User: The target is a Sel1 repeat protein from Prevotellaceae: MRTSWRTFFGFAEDNTDETYPQAVRRAKRLLQQENYEDACRILKYAERQRHAEAMYLLAWCFWYGRGVREDAGKAMRLWKMSASLSFEPAAERMHEIKKTKGRCGT

The starting nanobody is: QLQLVESGGGLVQAGGSMRLSCAASGSVFRNVLGWHRQAPGKQRELVAAIWRGETFYDDSVKGRFTISRDNTKNTVYLQMNSLKVEDTAVYYCARIVMGIGFSNSYWGQGTQVTVSS

The two are predicted to dock like this:
């Protein structure tokens, strides 16, 4: 079955006025169902929408290669941006990454 | 404010080719950009759309039309080949933005494409 242009770009078929926060809630349900492809069709707009939680969720998708090709660098950039918008889980993730990297140069 | 200006329309014989351009006054490469068309007495319909490297085509034009963009010129193109009389319409470029609703998408003024047999 051919995907409609709305579904292809992550838009709701039956709600032409869906806001991005509403779409992110739909993406979270899709992630719970392990429908990573459809979730990422929504989450890919996170940076443009400046939606901190969406950036955080998309970063996990890139970290594990879920619905997108694995890209740890992009995951870290998205977590940094999410944290800069005061999303606490992203800030916690960045702190954990910094702790586990250690310093080389002794 | 963002402005979209369509150009390149005109009269062409069936089987011919034409390229439409949509020039933007600002950066649009992070938005879904689409070409829509409206034939007399019909509803406006999406023909092709692009977001970054992702493209979508309506089945009626797939294989004949190609959407592309030039980020350095903030311009989106619609290359139309093997044109048919049924392709006659006013063609609109639009920025489609999730979160504002489809009714609040920004549209250009349109460019007429007429395909004669």
């Amino acid at each position: 079955m051919r995907t409609s242009w709305r579904t292809f770009f992550g838009f709701a078929e039956d709600n032409t006025d869906e806001t991005y926060p509403q779409a992110v809630r739909r993406a979270k349900r899709l992630l719970q169902q392990e429908n990573y492809e459809d979730a990422c069709r929504i989450l890919k707009y996170a940076e443009r929408q400046r939606h901190a939680e969406a950036m955080y969720l998309l970063a996990w998708c890139f970290w594990y290669g879920r619905g997108v090709r694995e890209d740890a660098g992009k995951a870290m950039r998205l977590w940094k941006m999410s944290a800069s918008l005061s999303f606490e889980p992203a800030a916690e993730r960045m702190h954990e990454i910094k702790k586990t990297k250690g310093r080389c140069g002794t | 404010q963002l402005q979209l200006v369509e150009s390149g329309g005109g009269l062409v014989q069936a089987g011919g080719s034409m390229r439409l351009s949509c020039a933007a006054s600002g950066s649009v490469f992070r938005n879904v950009l689409g070409w829509h068309r409206q034939a007399p007495g019909k509803q406006r319909e999406l023909v092709a759309a692009i977001w970054r490297g992702e493209t979508f085509y309506d089945d009626s034009v797939k294989g004949r039309f190609t959407i592309s963009r030039d980020n350095t010129k903030n311009t989106v193109y619609l290359q139309m080949n093997s044109l048919k009389v049924e392709d006659t319409a006013v063609y609109y470029c639009a920025r489609i933005v999730m979160g504002i609703g489809f009714s609040n998408s920004y549209w250009g003024q349109g460019t007429q494409v007429t395909v004669s047999s």

Expert: All structures and outcomes here are computed predictions, and none has been measured.

User: Round 1 is T55N/F56M, numbering the nanobody sequentially. What happens?

Expert: In CDR2, T55 grazes target F8, while F56 rests against target S4, W5, F8 and F9. Computed binding goes down sharply, so the start remains the incumbent. No reliable pose emerges, possibly because aromatic packing is lost, though the replacements are not separated here.

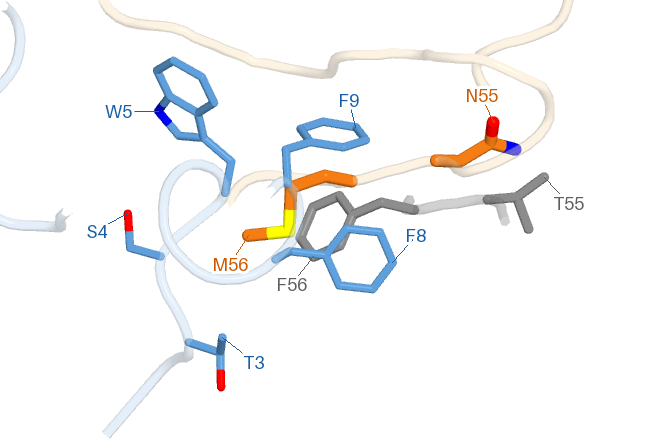
T55N/F56M near target W5, F8 and F9, with old side chains gray, new ones orange and target residues blue. In every panel, a dashed line is a polar contact in that particular model; the text follows the consensus of the predictions, so the two can differ.

User: What about E54R/F56Y?

Expert: E54, also in CDR2, touches target F8 and forms a salt bridge with target K44; F56 meets the aromatic cluster. The pair underperforms in silico and cannot be confidently placed. Arginine may repel K44, or tyrosine's hydroxyl may fit poorly.

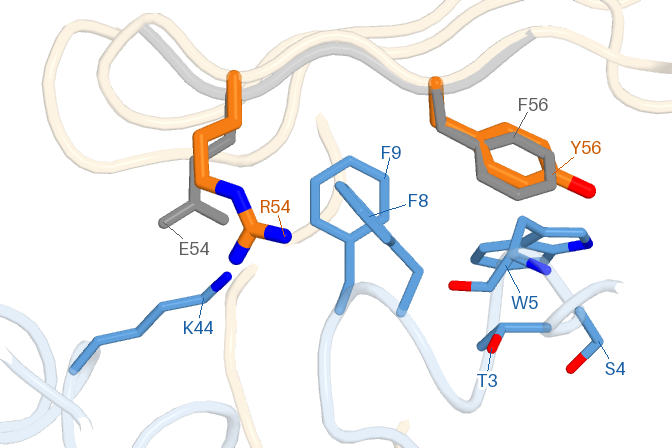
E54R/F56Y overlaid on the earlier pose, near target F8, F9 and K44.

User: And V32G?

Expert: V32 in CDR1 lies against target F9 and Y45. Predicted affinity decreases, and the pose becomes uncertain. Glycine has no side chain, so it probably leaves a gap beside those rings.

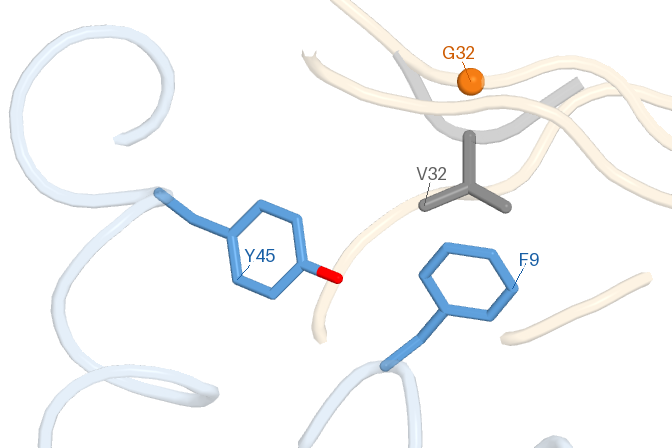
V32G overlaid on the earlier pose, beside target F9 and Y45.

User: How does F56L fare?

Expert: It replaces the ring contacting target S4, W5, F8 and F9. The modelled interaction gets weaker, with no dependable pose. Leucine is hydrophobic but branched, suggesting that this site needs a particular shape too.

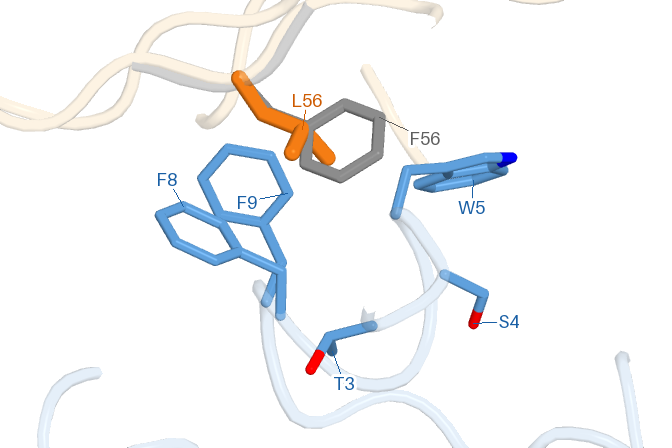
F56L on the earlier pose, with target W5, F8 and F9.

User: What does M98Y do?

Expert: M98 in CDR3 touches target G10, F11, Y20 and Y45, and its backbone hydrogen-bonds to target Q49. Computed binding goes down. The placement is unresolved, but tyrosine's polar hydroxyl may be awkward in this largely nonpolar pocket.

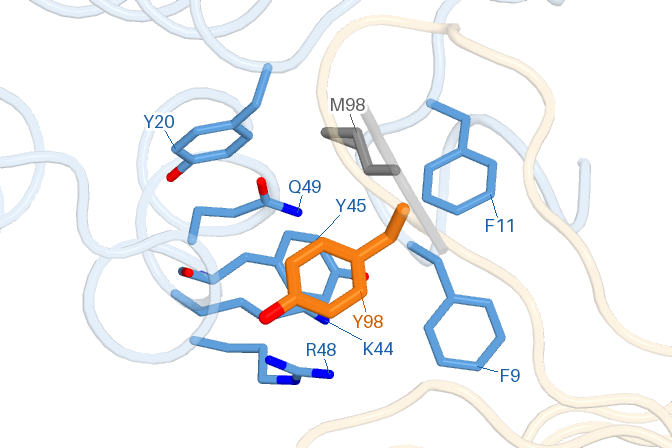
M98Y on the earlier pose, among target F11, Y20, Y45 and Q49.

User: Round 6 is R30G. What follows?

Expert: R30 in CDR1 leans on target R48. Predicted affinity increases, making this the incumbent. G30 only brushes target Y45 and R48, so the benefit may come from removing a positive charge beside another, or from a more flexible backbone.

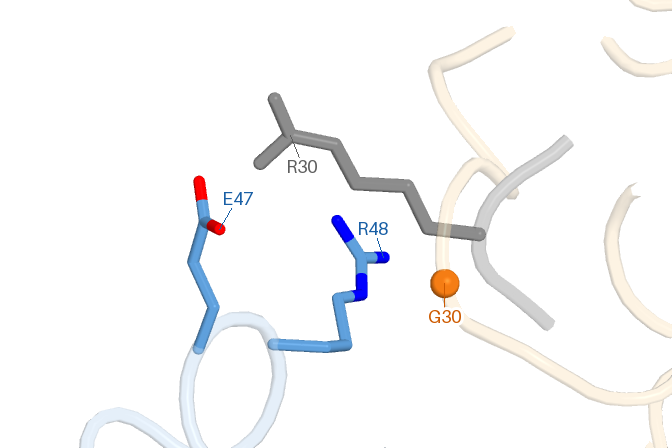
R30G beside target E47 and R48.

User: And F56M alone, on that incumbent?

Expert: F56 still sits against target S4, W5, F8 and F9. The variant underperforms badly in silico and has no trustworthy pose. This replacement is therefore damaging without T55N, perhaps because a flexible chain substitutes poorly for a rigid ring.

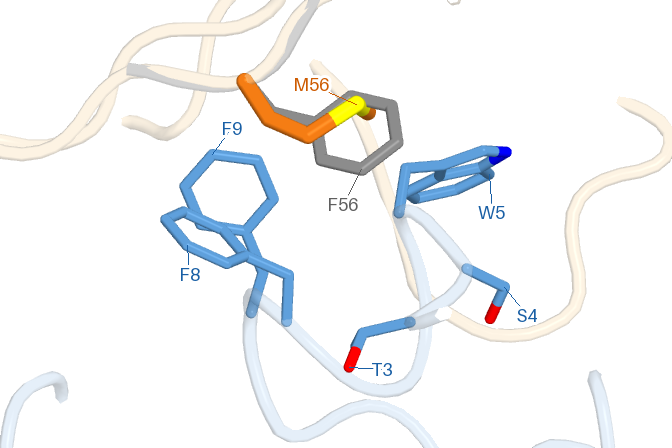
F56M superimposed on the earlier pose, near target W5, F8 and F9.

User: What about T55E/F56V?

Expert: T55 skims target F8, next to F56 in the aromatic cluster. The modelled interaction gets much weaker, and its geometry is uncertain. Valine is probably too short to span the cluster, although the glutamate may contribute too.

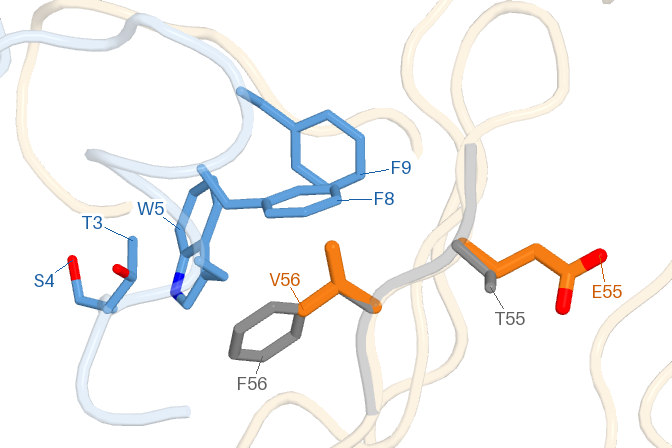
T55E/F56V on the earlier pose, facing target W5, F8 and F9.

User: How about F56D?

Expert: Aspartate takes over from the ring against target S4, W5, F8 and F9. Predicted affinity decreases steeply, with no convincing complex. Burying a carboxylate among aromatic rings would cost it its favorable contacts with water.

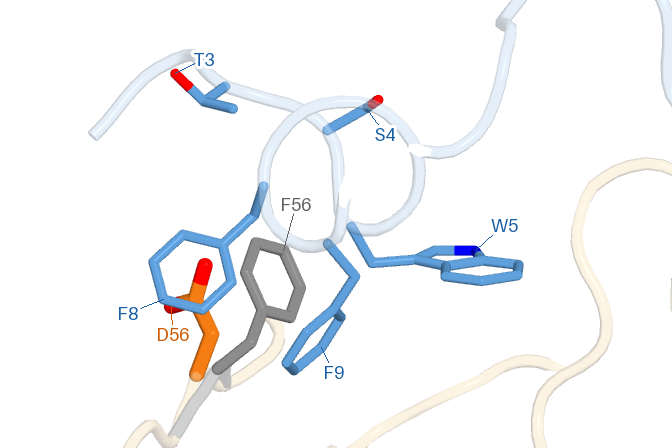
F56D overlaid on the earlier pose, with target W5, F8 and F9.

User: And F56D/M98R together?

Expert: Besides F56 at the cluster, this changes M98, which now touches target F11, Y20 and Y45. Computed binding goes far down, and no clear pose forms. Both replacements put charge where hydrophobic packing was, a likely cause.

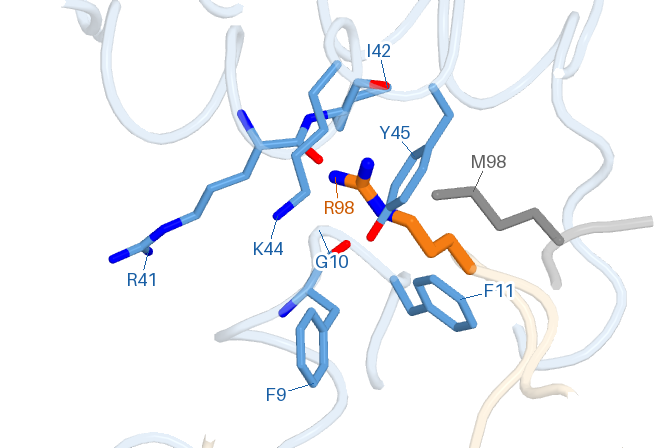
M98R from the paired variant, laid on the earlier pose near target F11, R41, K44 and Y45.

User: What does M98R do by itself?

Expert: Only the methionine against target F11, Y20 and Y45 changes. The design underperforms heavily in silico and lacks a reliable placement. Arginine's charge seems ill suited to this pocket, even with the binder's F56 intact.

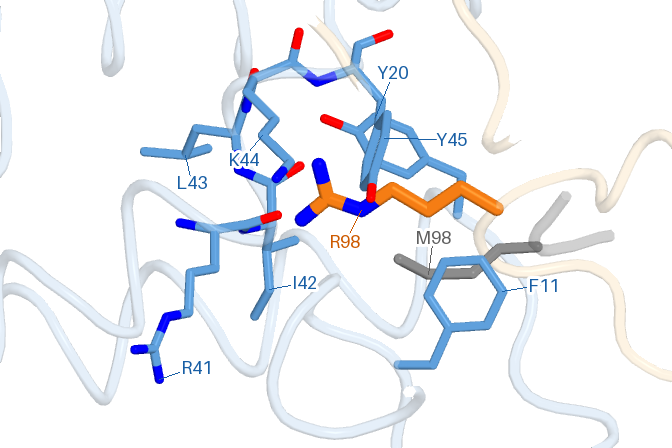
M98R on the earlier pose, near target F11, Y20 and Y45.

User: Round 12 is V32L/I100R. How does it compare?

Expert: V32 contacts target F9 and Y45, while I100 in CDR3 has no consistent partner. The modelled interaction gets stronger, and both replacements join R30G in the incumbent. L32 meets target F9 and F11, R100 grazes target T16, and the binder's G30 gains a backbone hydrogen bond to target R48. Leucine's longer reach may help, but neither replacement can be credited alone.

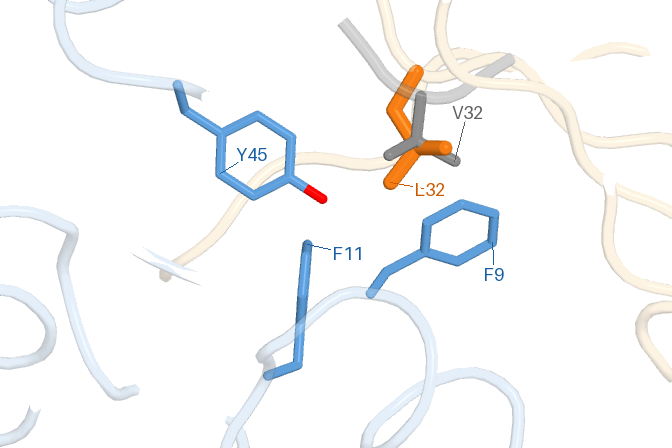
V32L beside target F9, F11 and Y45.

User: What happens with M98F?

Expert: M98 now lies among target F11, T19, Y20, A23 and Y45. Computed binding goes up, and this becomes the incumbent. F98 keeps those partners, binder G101 gains a backbone hydrogen bond to target D17, and binder R95 is no longer near the like-charged target R48. A flat ring without tyrosine's hydroxyl plausibly fills the pocket and settles CDR3, though the tyrosine result comes from an earlier design.

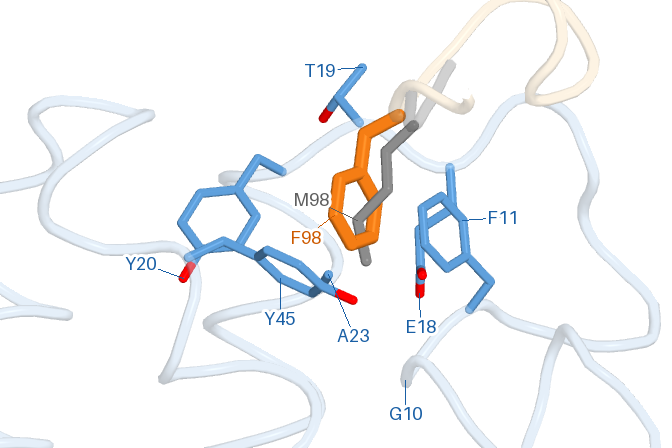
M98F among target F11, T19, Y20, A23 and Y45.

User: And F98I?

Expert: F98 fills that pocket, from target F11 to Y45. Predicted affinity decreases. I98 touches target Y20, Y45 and Q49, while binder R100 gains a backbone hydrogen bond to target R6 and contact with D17. However, binder G99 and G101 lose their backbone hydrogen bonds to target T16, D17 and E18, suggesting that the smaller, branched side chain shifts the loop.

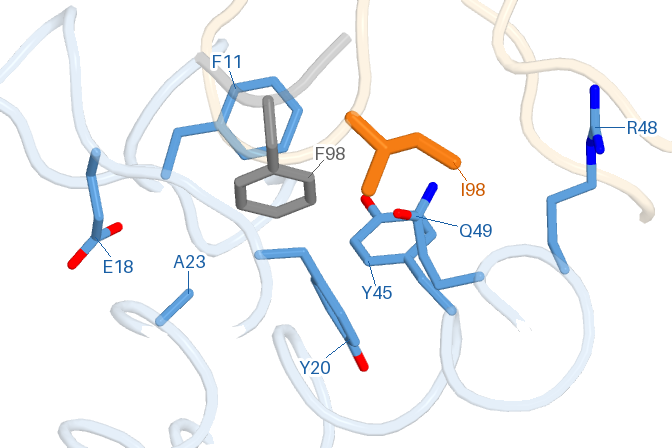
F98I near target F11, Y20, Y45 and Q49.

User: How does F56M fare on this incumbent?

Expert: F56 again contacts target S4, W5, F8 and F9. The variant underperforms in silico. M56 keeps the aromatic partners but loses S4, and binder W51 picks up target R48. Methionine apparently reaches the cluster but fits it less snugly.

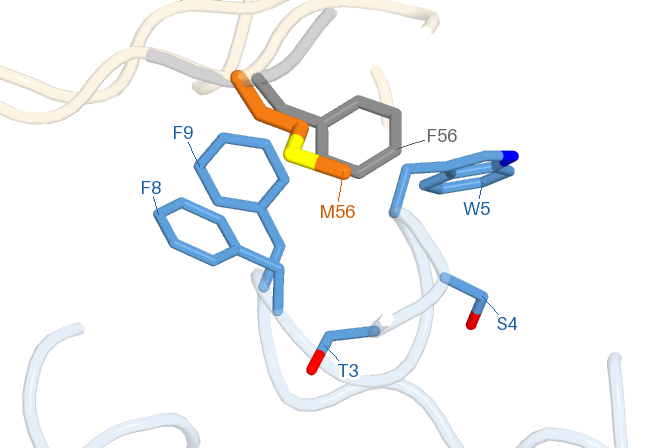
F56M against target S4, W5, F8 and F9.

User: What about F102K?

Expert: F102 in CDR3 touches target W5, R6, F11, N15, T16 and E18, and shares a backbone hydrogen bond with T16. Computed binding is essentially unchanged, and the incumbent stays. K102 makes no lasting contact, and binder G101 loses its backbone bond to target T16. The contacts do not explain why this costs so little.

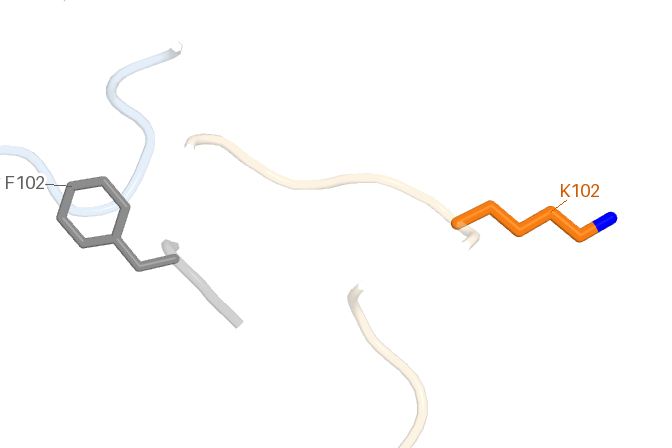
F102K with the old binder laid onto the new pose and no target residue near enough to draw.

User: And F56D on this incumbent?

Expert: The ring being replaced still covers target S4, W5, F8 and F9. The modelled interaction gets far weaker, leaving no credible pose. Gains elsewhere apparently cannot offset a short, charged residue here.

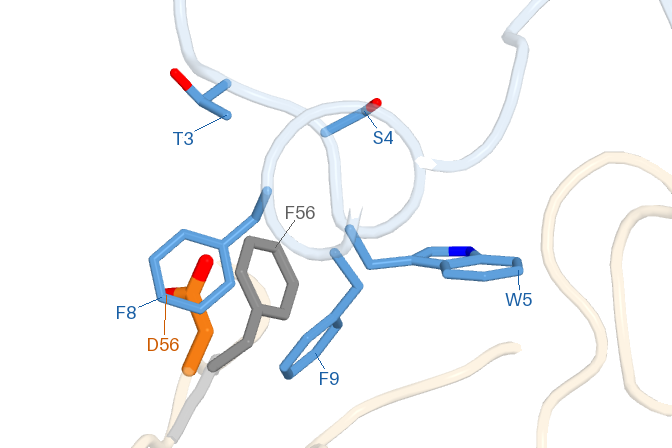
F56D on the earlier pose, beside target W5, F8 and F9.

User: What does F98L do?

Expert: F98 nestles against target F11, T19, Y20, A23 and Y45. Predicted affinity decreases greatly. L98 retains only F11 and Y45, and although binder W51 gains target R48, binder G99 and G101 lose their hydrogen bonds. Leucine probably underfills the pocket, but the contacts do not clearly explain why the drop exceeds isoleucine's.

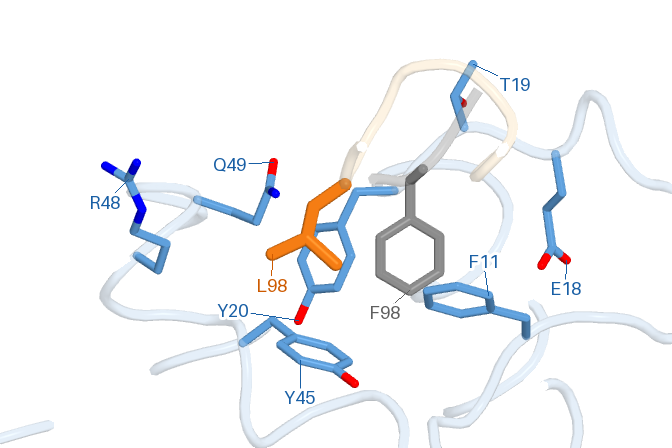
F98L near target F11, T19, Y20 and Y45.

User: Which design comes out best overall?

Expert: The round 13 design, carrying R30G/V32L/M98F/I100R, far outperforms the start in silico and has a confidently predicted interface.

Its sequence is: QLQLVESGGGLVQAGGSMRLSCAASGSVFGNLLGWHRQAPGKQRELVAAIWRGETFYDDSVKGRFTISRDNTKNTVYLQMNSLKVEDTAVYYCARIVFGRGFSNSYWGQGTQVTVSS

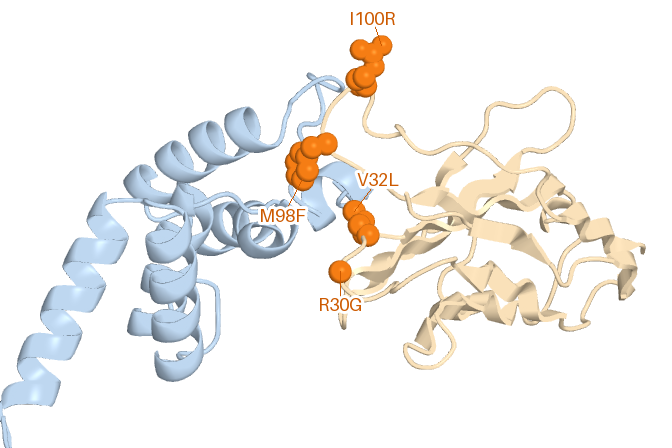
The final complex, with the target pale blue, the binder pale orange and side chains differing from the start as orange spheres.

User: What does this target want from a binder?

Expert: The predictions favor phenylalanine at binder position 56, against target W5, F8 and F9, and at 98, among target F11, Y20, A23 and Y45. They also favor a hydrophobic side chain at 32, with leucine tested only alongside R100, and glycine over arginine at 30, beside target R48.

Around this core, binder W51 covers target F9, K44 and Y45, binder E54 and D59 form salt bridges with target K44 and R2 respectively, and the CDR3 backbone hydrogen-bonds to target T16 through E18. No round isolates the worth of these contacts. Binder position 102 tolerates lysine despite phenylalanine's broad contact there.

For predicted affinity, avoid glycine at 32 and aliphatic substitutes for the rings at 56 and 98, and above all avoid charged residues such as aspartate at 56 or arginine at 98.